# DegV family protein from Listeria: minibinder notes around a strand tyrosine

The most distinctive residue at this site is a tyrosine on a strand of the target. It offers a broad aromatic face, and its hydroxyl can form hydrogen bonds. Around it lie a lysine-bearing strand, a greasy helix and loop, and a strand whose backbone is open to pairing. The target is a DegV family protein from Listeria, possibly one domain of it, and the binder is a small designed protein.

Target sequence: MSYSRKSEQQKKAFRRIDGLLAEAVENGQAQQAYIVHGNCYEKAETWKAELQVAHPHVDFKISYFGPVIATHLGAGSLALVWTIK

Starting binder sequence: NKIEREAERIVLKLLKKLKRVKGKRRKLAIMAFFHAYGVFAMEEGKSEEEAEKELEARKDEVAENIEEDEDVVLARAPIEEPSGVKMRAAVIN

The tyrosine is target Y34. In the starting model, binder helix 2 crosses it with A36, V39, F40 and E43, and E43 also forms a salt bridge with target K61. Helix 1 places E4 near target S63 and Y64, and E8, V11 and L12 near the patch from G66 to I69. Binder strand 3 runs beside the target strand from L78 to I84, joined by backbone hydrogen bonds from K86, R88, A90 and I92. A binder loop carries D69, which pairs with target R16.

Nothing here was measured at the bench: the structures and the effects on binding are all computed predictions.

## Trial 1: M87→G

This substitution is on binder strand 3, where it swaps a long hydrophobic side chain for none. Predicted binding is essentially unchanged, so the parent sequence stays as it was. M87 lies against target V81, W82 and T83, while G87 only grazes T83. Nearby, K86 loses its backbone hydrogen bond with target I84, and R88 no longer lies against I84. The contacts alone would suggest a cost. One inference is that the rest of the strand pairing compensates.

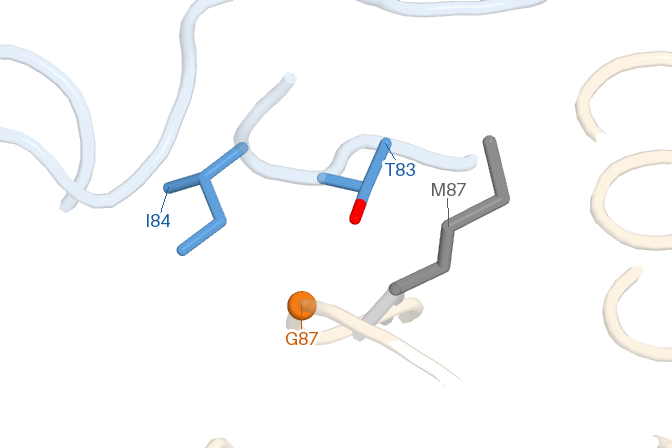
Close-up of M87→G with the old binder laid onto the new pose, old side chain gray, new one orange, and target residues T83 and I84 blue. In every panel, a dashed line is a polar contact in that particular model; the discussion ignores those that don't recur across predictions.

## Trial 2: F33→L / D69→W / N93→D

These substitutions fall in helix 2, the loop facing target R16, and the C-terminal end. Together they are predicted to destabilize the complex severely, and the parent sequence is kept. Beforehand, F33 just reaches target V81, D69 forms a salt bridge with R16, and N93 sits at the fringe of Q10 and G76. Afterwards the model no longer places the binder reliably, so its new contacts cannot be read. The cause stays open, and no single substitution can be blamed.

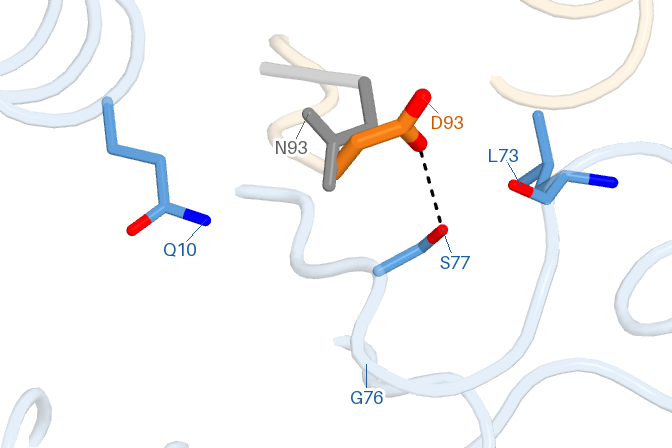
Close-up of N93→D, with target residues Q10, L73, G76 and S77.

## Trial 3: G38→V / E48→I

One substitution is in helix 2 and the other in helix 3, and both replace residues that do not touch the target. The pair comes out plainly ahead in the prediction, so V38 and I48 join the parent sequence. Neither new side chain reaches the target either; the one recorded gain is E43 coming to rest against target Y34. Direct contacts therefore do not explain the result. Valine is less flexible than glycine, so a steadier binder helix is a possible reason, but the two effects are not separated.

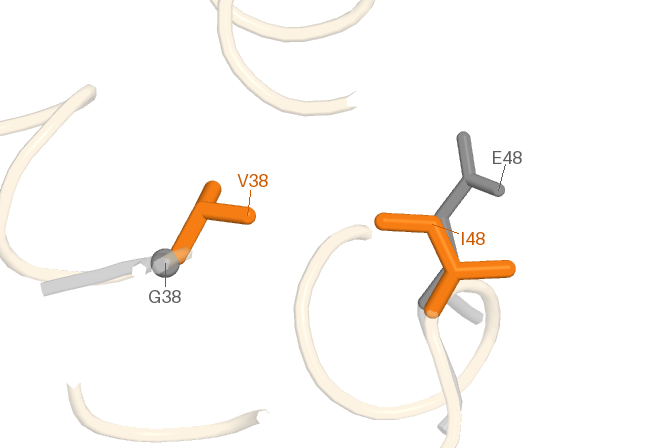
Close-up of G38→V and E48→I, where no target residue is close enough to be drawn.

## Trial 4: N1→F / K24→M / H35→A

These substitutions touch the N-terminus and two positions on helix 2. Predicted binding is far weaker, and the parent sequence does not change. N1 gives up a backbone hydrogen bond to target Y64, and F1 finds no lasting partner. K24 hydrogen-bonds to the backbone of L73 and lies along that residue, whereas M24 only brushes H72 and L73. H35 sits against V36 and F65 and hydrogen-bonds to S63; A35 makes none of these contacts. Alanine is small and has no polar side-chain group, which probably contributes, though the three losses arrive together.

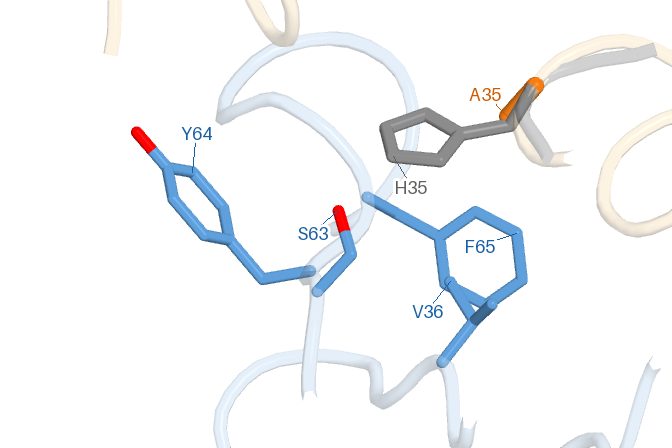
Close-up of H35→A, with target residues V36, S63, Y64 and F65.

## Trial 5: A32→S / A89→M

A32 is on helix 2 and A89 on strand 3, both small residues facing the target. The pair comes out behind in the prediction, and the parent sequence stands. S32 keeps the contact with target F65 that A32 had. A89 rests against V81, but the much longer M89 makes only marginal contact with V81 and W82. Alanine's size may suit position 89, an inference that this pairing cannot confirm.

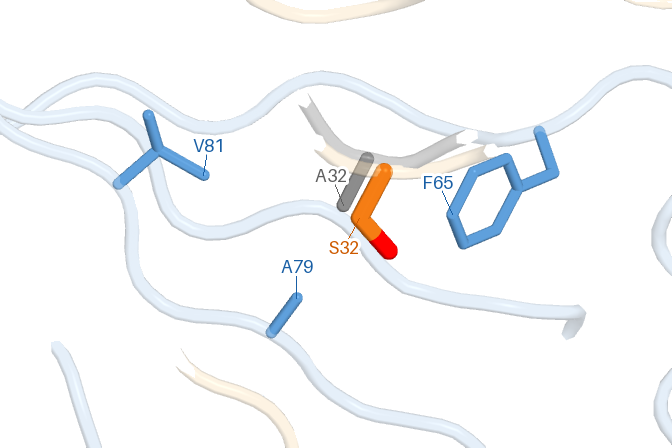
Close-up of A32→S, with target residues F65, A79 and V81.

## Trial 6: F40→D

This single substitution on helix 2 trades an aromatic ring for a small acid beside target Y34. It is predicted to improve binding by a plain margin, and D40 enters the parent sequence. F40 lies over Q32, Y34 and T83. D40 stays against Y34, hydrogen-bonds to it, and forms a salt bridge with target K85. Binder E44 also pairs with K85, E4 gains a hydrogen bond to the backbone of Y64, and A36 settles against Y34. In exchange, N1 loses its backbone hydrogen bond to Y64 and E43 its packing with Y34. A polar side chain able to hydrogen-bond may simply suit this spot better than a hydrophobic one.

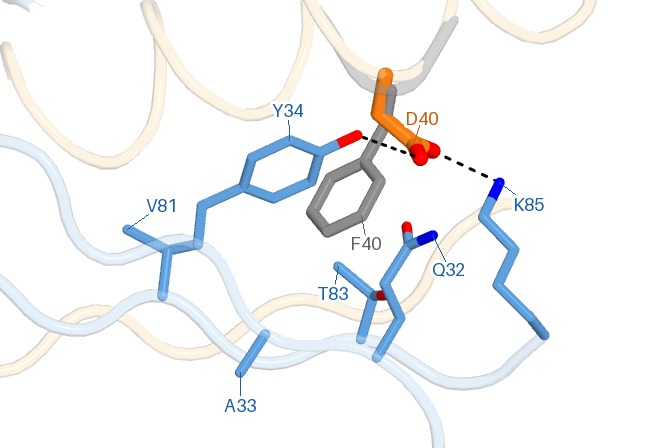
Close-up of F40→D, with target residues Q32, A33, Y34, V81, T83 and K85.

## Trial 7: D40→L / A89→I

Here the helix 2 acid becomes a hydrophobic residue, and the strand 3 alanine becomes a branched, bulkier one. Predicted binding is weaker, so D40 and A89 remain. L40 rests on target Y34 and T83 but cannot reproduce D40's hydrogen bond or its salt bridge with K85. I89 has no lasting contact, where A89 met V81. E44 also loses K85, and E4 its hydrogen bond to the Y64 backbone, although N1 regains one there. The loss of polar partners at position 40 is a likely contributor, but I89 may share the cost.

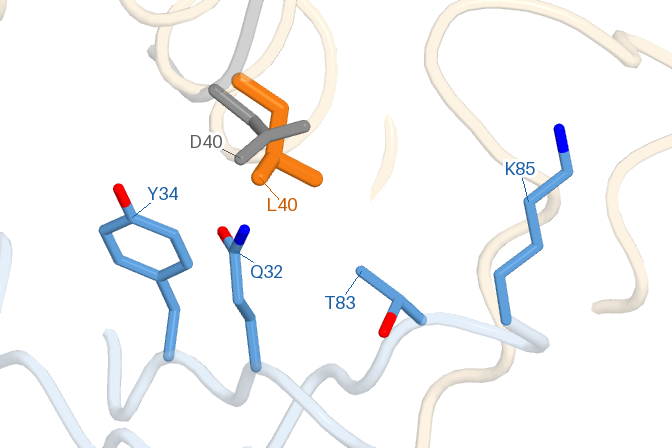
Close-up of D40→L, with target residues Q32, Y34, T83 and K85.

## Trial 8: K86→F / A89→G

Both substitutions lie along the binder edge that pairs with the target strand. The pair is predicted to impair binding, and the parent sequence is retained. K86 shares a backbone hydrogen bond with target I84 and lies against it; F86 only skims T83 and I84. G89 loses A89's contact with V81 and just reaches W82. Further away, E4 loses the Y64 backbone, L28 loses S77 and I92 loses W47, while H35 gains a hydrogen bond to the backbone of Y64. Glycine's lack of a side chain may leave a gap by V81, but the share of each substitution is unknown.

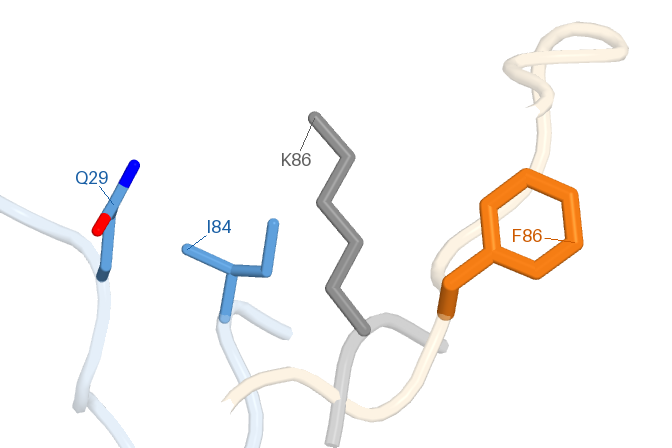
Close-up of K86→F, with target residues Q29 and I84.

## Trial 9: E8→W / K24→Y / A90→M

These substitutions put larger side chains on helix 1, helix 2 and strand 3. Together they are predicted to destabilize the complex by a large margin, and the parent sequence is unchanged. E8 lies against G66, V68 and I69 and hydrogen-bonds to the backbone of V68 and I69. W8 spreads instead over V36, Y64, F65 and I69, with a hydrogen bond to the backbone of Y64. Meanwhile E4 loses all its contacts with S63 and Y64. Y24 hardly reaches L73, while M90 keeps its strand pairing with L80 and adds L20. The bulky tryptophan probably disturbs helix 1, though the other two cannot be cleared.

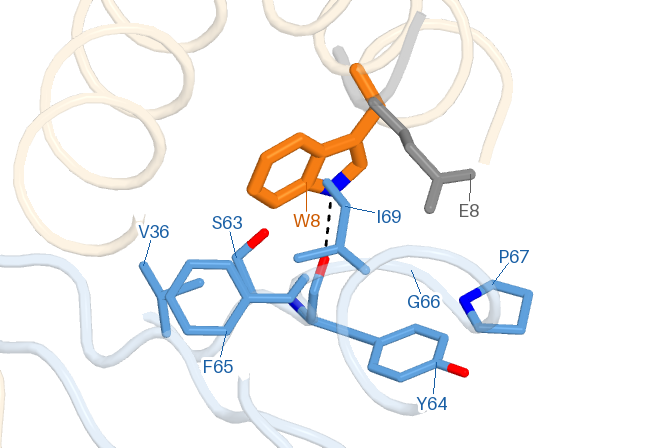
Close-up of E8→W, with target residues V36, S63, Y64, F65, G66, P67 and I69.

## Trial 10: D69→W

This lone substitution in the binder loop replaces an acid with a large aromatic. Predicted binding holds level, and D69 stays in the parent sequence. D69 forms a salt bridge with target R16; W69 lies against R16 and L20 instead. The neighboring D71 takes up a salt bridge with R16 and touches A13. That replacement charge pairing may offset the loss. W69 by itself is therefore an unlikely explanation for the collapse in trial 2, although the parent sequence has changed since.

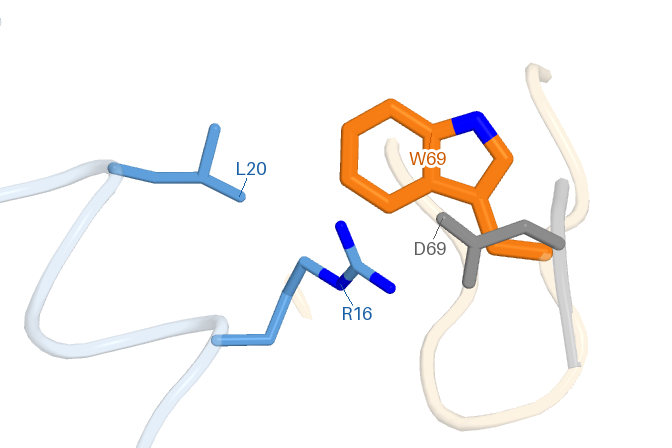
Close-up of D69→W, with target residues R16 and L20.

## Trial 11: R20→K / R58→Y / E81→D

These substitutions sit in a loop, in helix 3 and in another loop, all away from the target. The set is predicted to stabilize the complex, a plain gain, and K20, Y58 and D81 are carried forward. None of the three touches the target before or after. M87 gains contact with Y34, while K24 gives up its hydrogen bond and packing at L73. These shifts do not account for the gain. An effect within the binder itself is possible, but nothing shows which substitution matters.

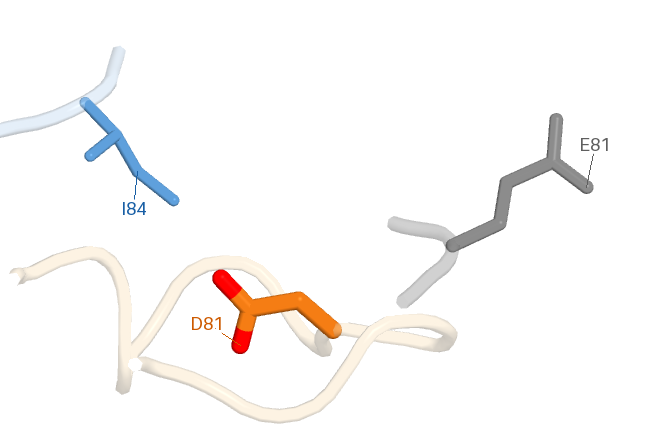
Close-up of E81→D with the old binder laid onto the new pose, and target residue I84.

## Trial 12: L12→Q / E43→D / R88→G

The substitutions fall on helix 1, helix 2 and strand 3. Predicted binding is weaker, and the parent sequence keeps all three original residues. Q12 still lies against target V68 and I69. E43 hydrogen-bonds to Y34 and forms a salt bridge with K61, but D43 only approaches them. R88 loses its backbone hydrogen bond and its packing with W82, leaving G88 with faint contacts. Aspartate keeps the charge but is shorter, so reach probably matters at position 43; R88→G may matter as much.

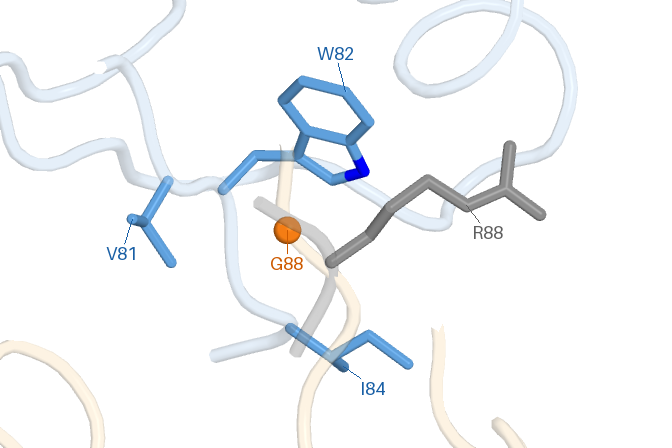
Close-up of R88→G, with target residues V81, W82 and I84.

## Trial 13: V11→Y / D69→T

One substitution enlarges a helix 1 residue; the other removes the loop's acid. The pair falls far behind in the prediction, and the parent sequence is kept. Y11 actually gains contacts: it keeps I69, adds F65 and hydrogen-bonds to the F65 backbone. T69, however, loses the salt bridge with R16 and finds no replacement. E8 also loses I69, and M87 loses Y34. Tyrosine's extra bulk may push helix 1 out of its preferred seat, but that remains an inference from a joint result.

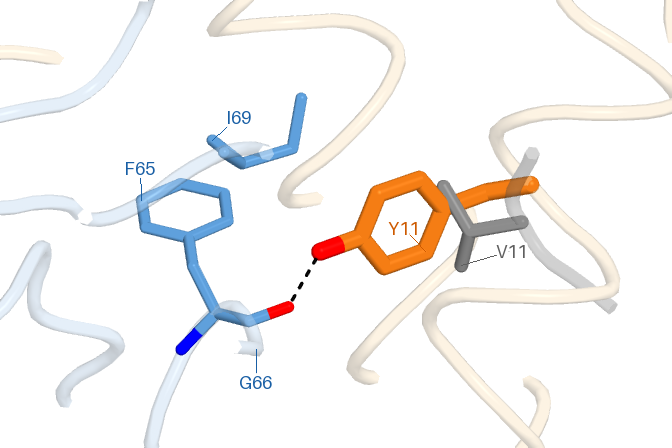
Close-up of V11→Y, with target residues F65, G66 and I69.

## Trial 14: E43→Q / D69→N / V72→I

This trial removes two negative charges and slightly enlarges a loop hydrophobe. Predicted binding is about equal, so the parent sequence stays put. Q43 retains hydrogen bonds to target Y34 and K61 without the salt bridge. N69 makes no lasting contact with R16 or anything else. I72 still meets R16 and I17 and adds A13, while M87 loses Y34. Q43 is as long as glutamate and still polar, which may be enough here, though compensation among the three is possible.

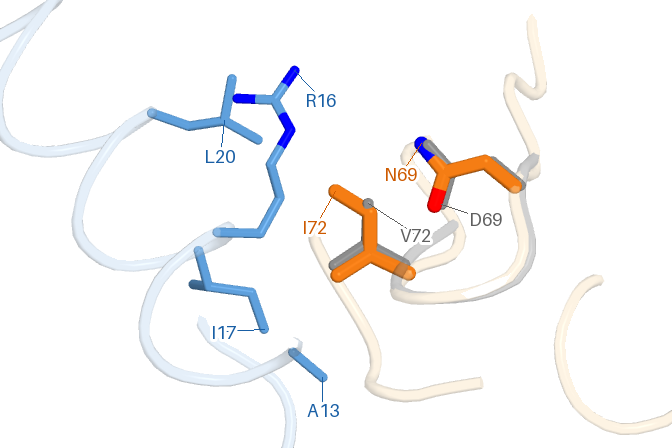
Close-up of V72→I and D69→N, with target residues A13, R16, I17 and L20.

## Trial 15: D40→K / D71→N

Here a helix 2 acid becomes a base, and a loop acid becomes neutral. The prediction shows no real difference, and D40 and D71 remain. In this parent sequence D40 touches only Y34, with a hydrogen bond, and its earlier link to K85 is absent. K40 rests on Y34 and T83 and hydrogen-bonds to Q32. N71 sits more firmly against K12 and A13 than D71 did. Position 40 may need polarity more than a negative charge, provided N71 is not masking a cost.

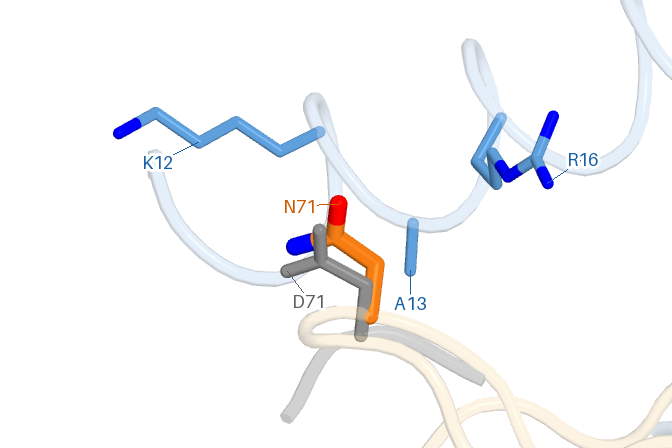
Close-up of D71→N, with target residues K12, A13 and R16.

## Trial 16: E8→D / V72→A

Both substitutions shorten side chains, one on helix 1 and one in the loop. The pair is predicted to impair binding, and the parent sequence is unchanged. D8 exchanges E8's hydrogen bonds to the V68 and I69 backbone for one to the backbone of G66, and lies against F65 and I69. A72 has only a light touch on R16 and I17, which V72 covers properly. E4 also loses the Y64 backbone. Shorter reach at both positions is a plausible reason, with no way to divide the blame.

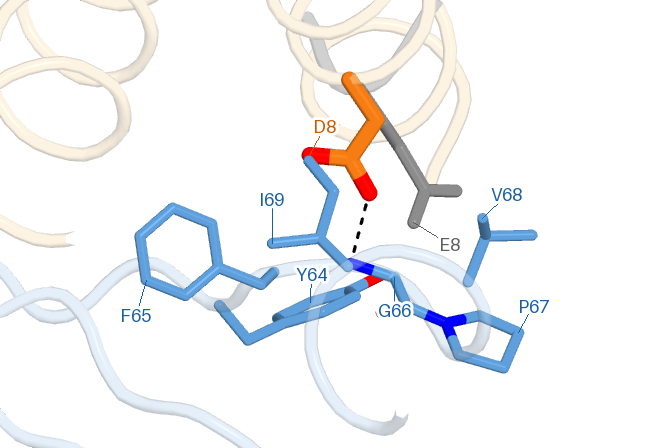
Close-up of E8→D, with target residues Y64, F65, G66, P67, V68 and I69.

## Trial 17: A90→P

This single substitution puts proline into binder strand 3. Predicted binding is weaker, so A90 stays. P90 keeps the backbone hydrogen bond with target L80 and the contacts with I17 and W82, and even adds L20. K24 regains L73, while M87 loses Y34. The local contacts do not explain the drop; proline's rigidity may strain the strand.

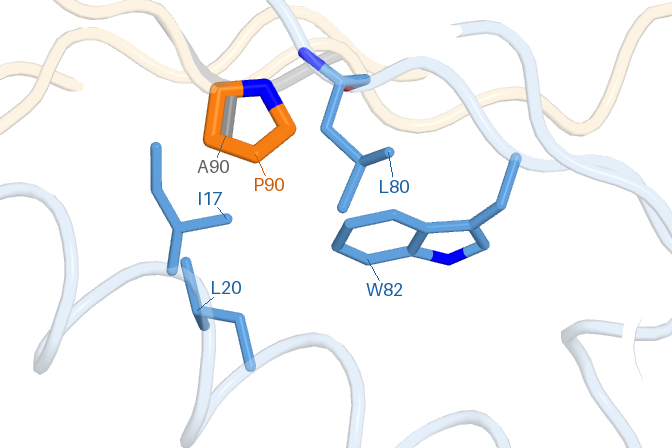
Close-up of A90→P, with target residues I17, L20, L80 and W82.

## The best design and what this target wants

The overall best is the parent sequence from trial 11, carrying G38→V, E48→I, F40→D, R20→K, R58→Y and E81→D. It is predicted to bind far more strongly than the starting design, with a confidently modelled interface.

Final binder sequence: NKIEREAERIVLKLLKKLKKVKGKRRKLAIMAFFHAYVVDAMEEGKSIEEAEKELEAYKDEVAENIEEDEDVVLARAPIEDPSGVKMRAAVIN

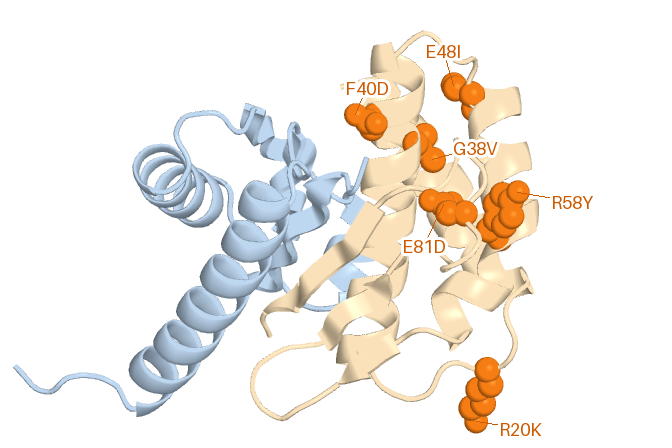
The whole final complex, with the target pale blue, the binder pale orange, and the side chains that differ from the start shown as orange spheres.

Around target Y34, the predictions favor a polar residue at binder position 40. Aspartate beats phenylalanine in a clean comparison, lysine looks equivalent alongside D71→N, and leucine belongs to a losing pair. Position 43 seems to want a long polar side chain that reaches Y34 and K61: glutamate and glutamine serve, while aspartate appears in a weaker combination.

On helix 1, the favored residue at position 8 is glutamate, which reaches the V68 and I69 backbone; tryptophan and aspartate both occur in losing sets. V11 and L12 supply hydrophobic contact with I69, and a bulky tyrosine at 11 is a risk. On helix 2, H35 joins S63, V36 and F65 with one side chain, so replacing it with alanine looks unwise, though that was never tested alone.

Along the L78 to I84 strand, the binder needs an edge that pairs backbone to backbone. Small alanines suit positions 89 and 90. At 89, glycine, isoleucine and methionine all appear in weaker pairs; at 90, proline is unfavorable on its own. The side chain of M87 appears dispensable, at least in the starting design.

In the loop, a salt bridge from position 69 to R16 is optional, while a valine or isoleucine at 72 covers I17 better than alanine. Finally, two of the gains include residues that never touch the target, so the predictions also favor attention to the binder's own framework, even where the contacts cannot say why.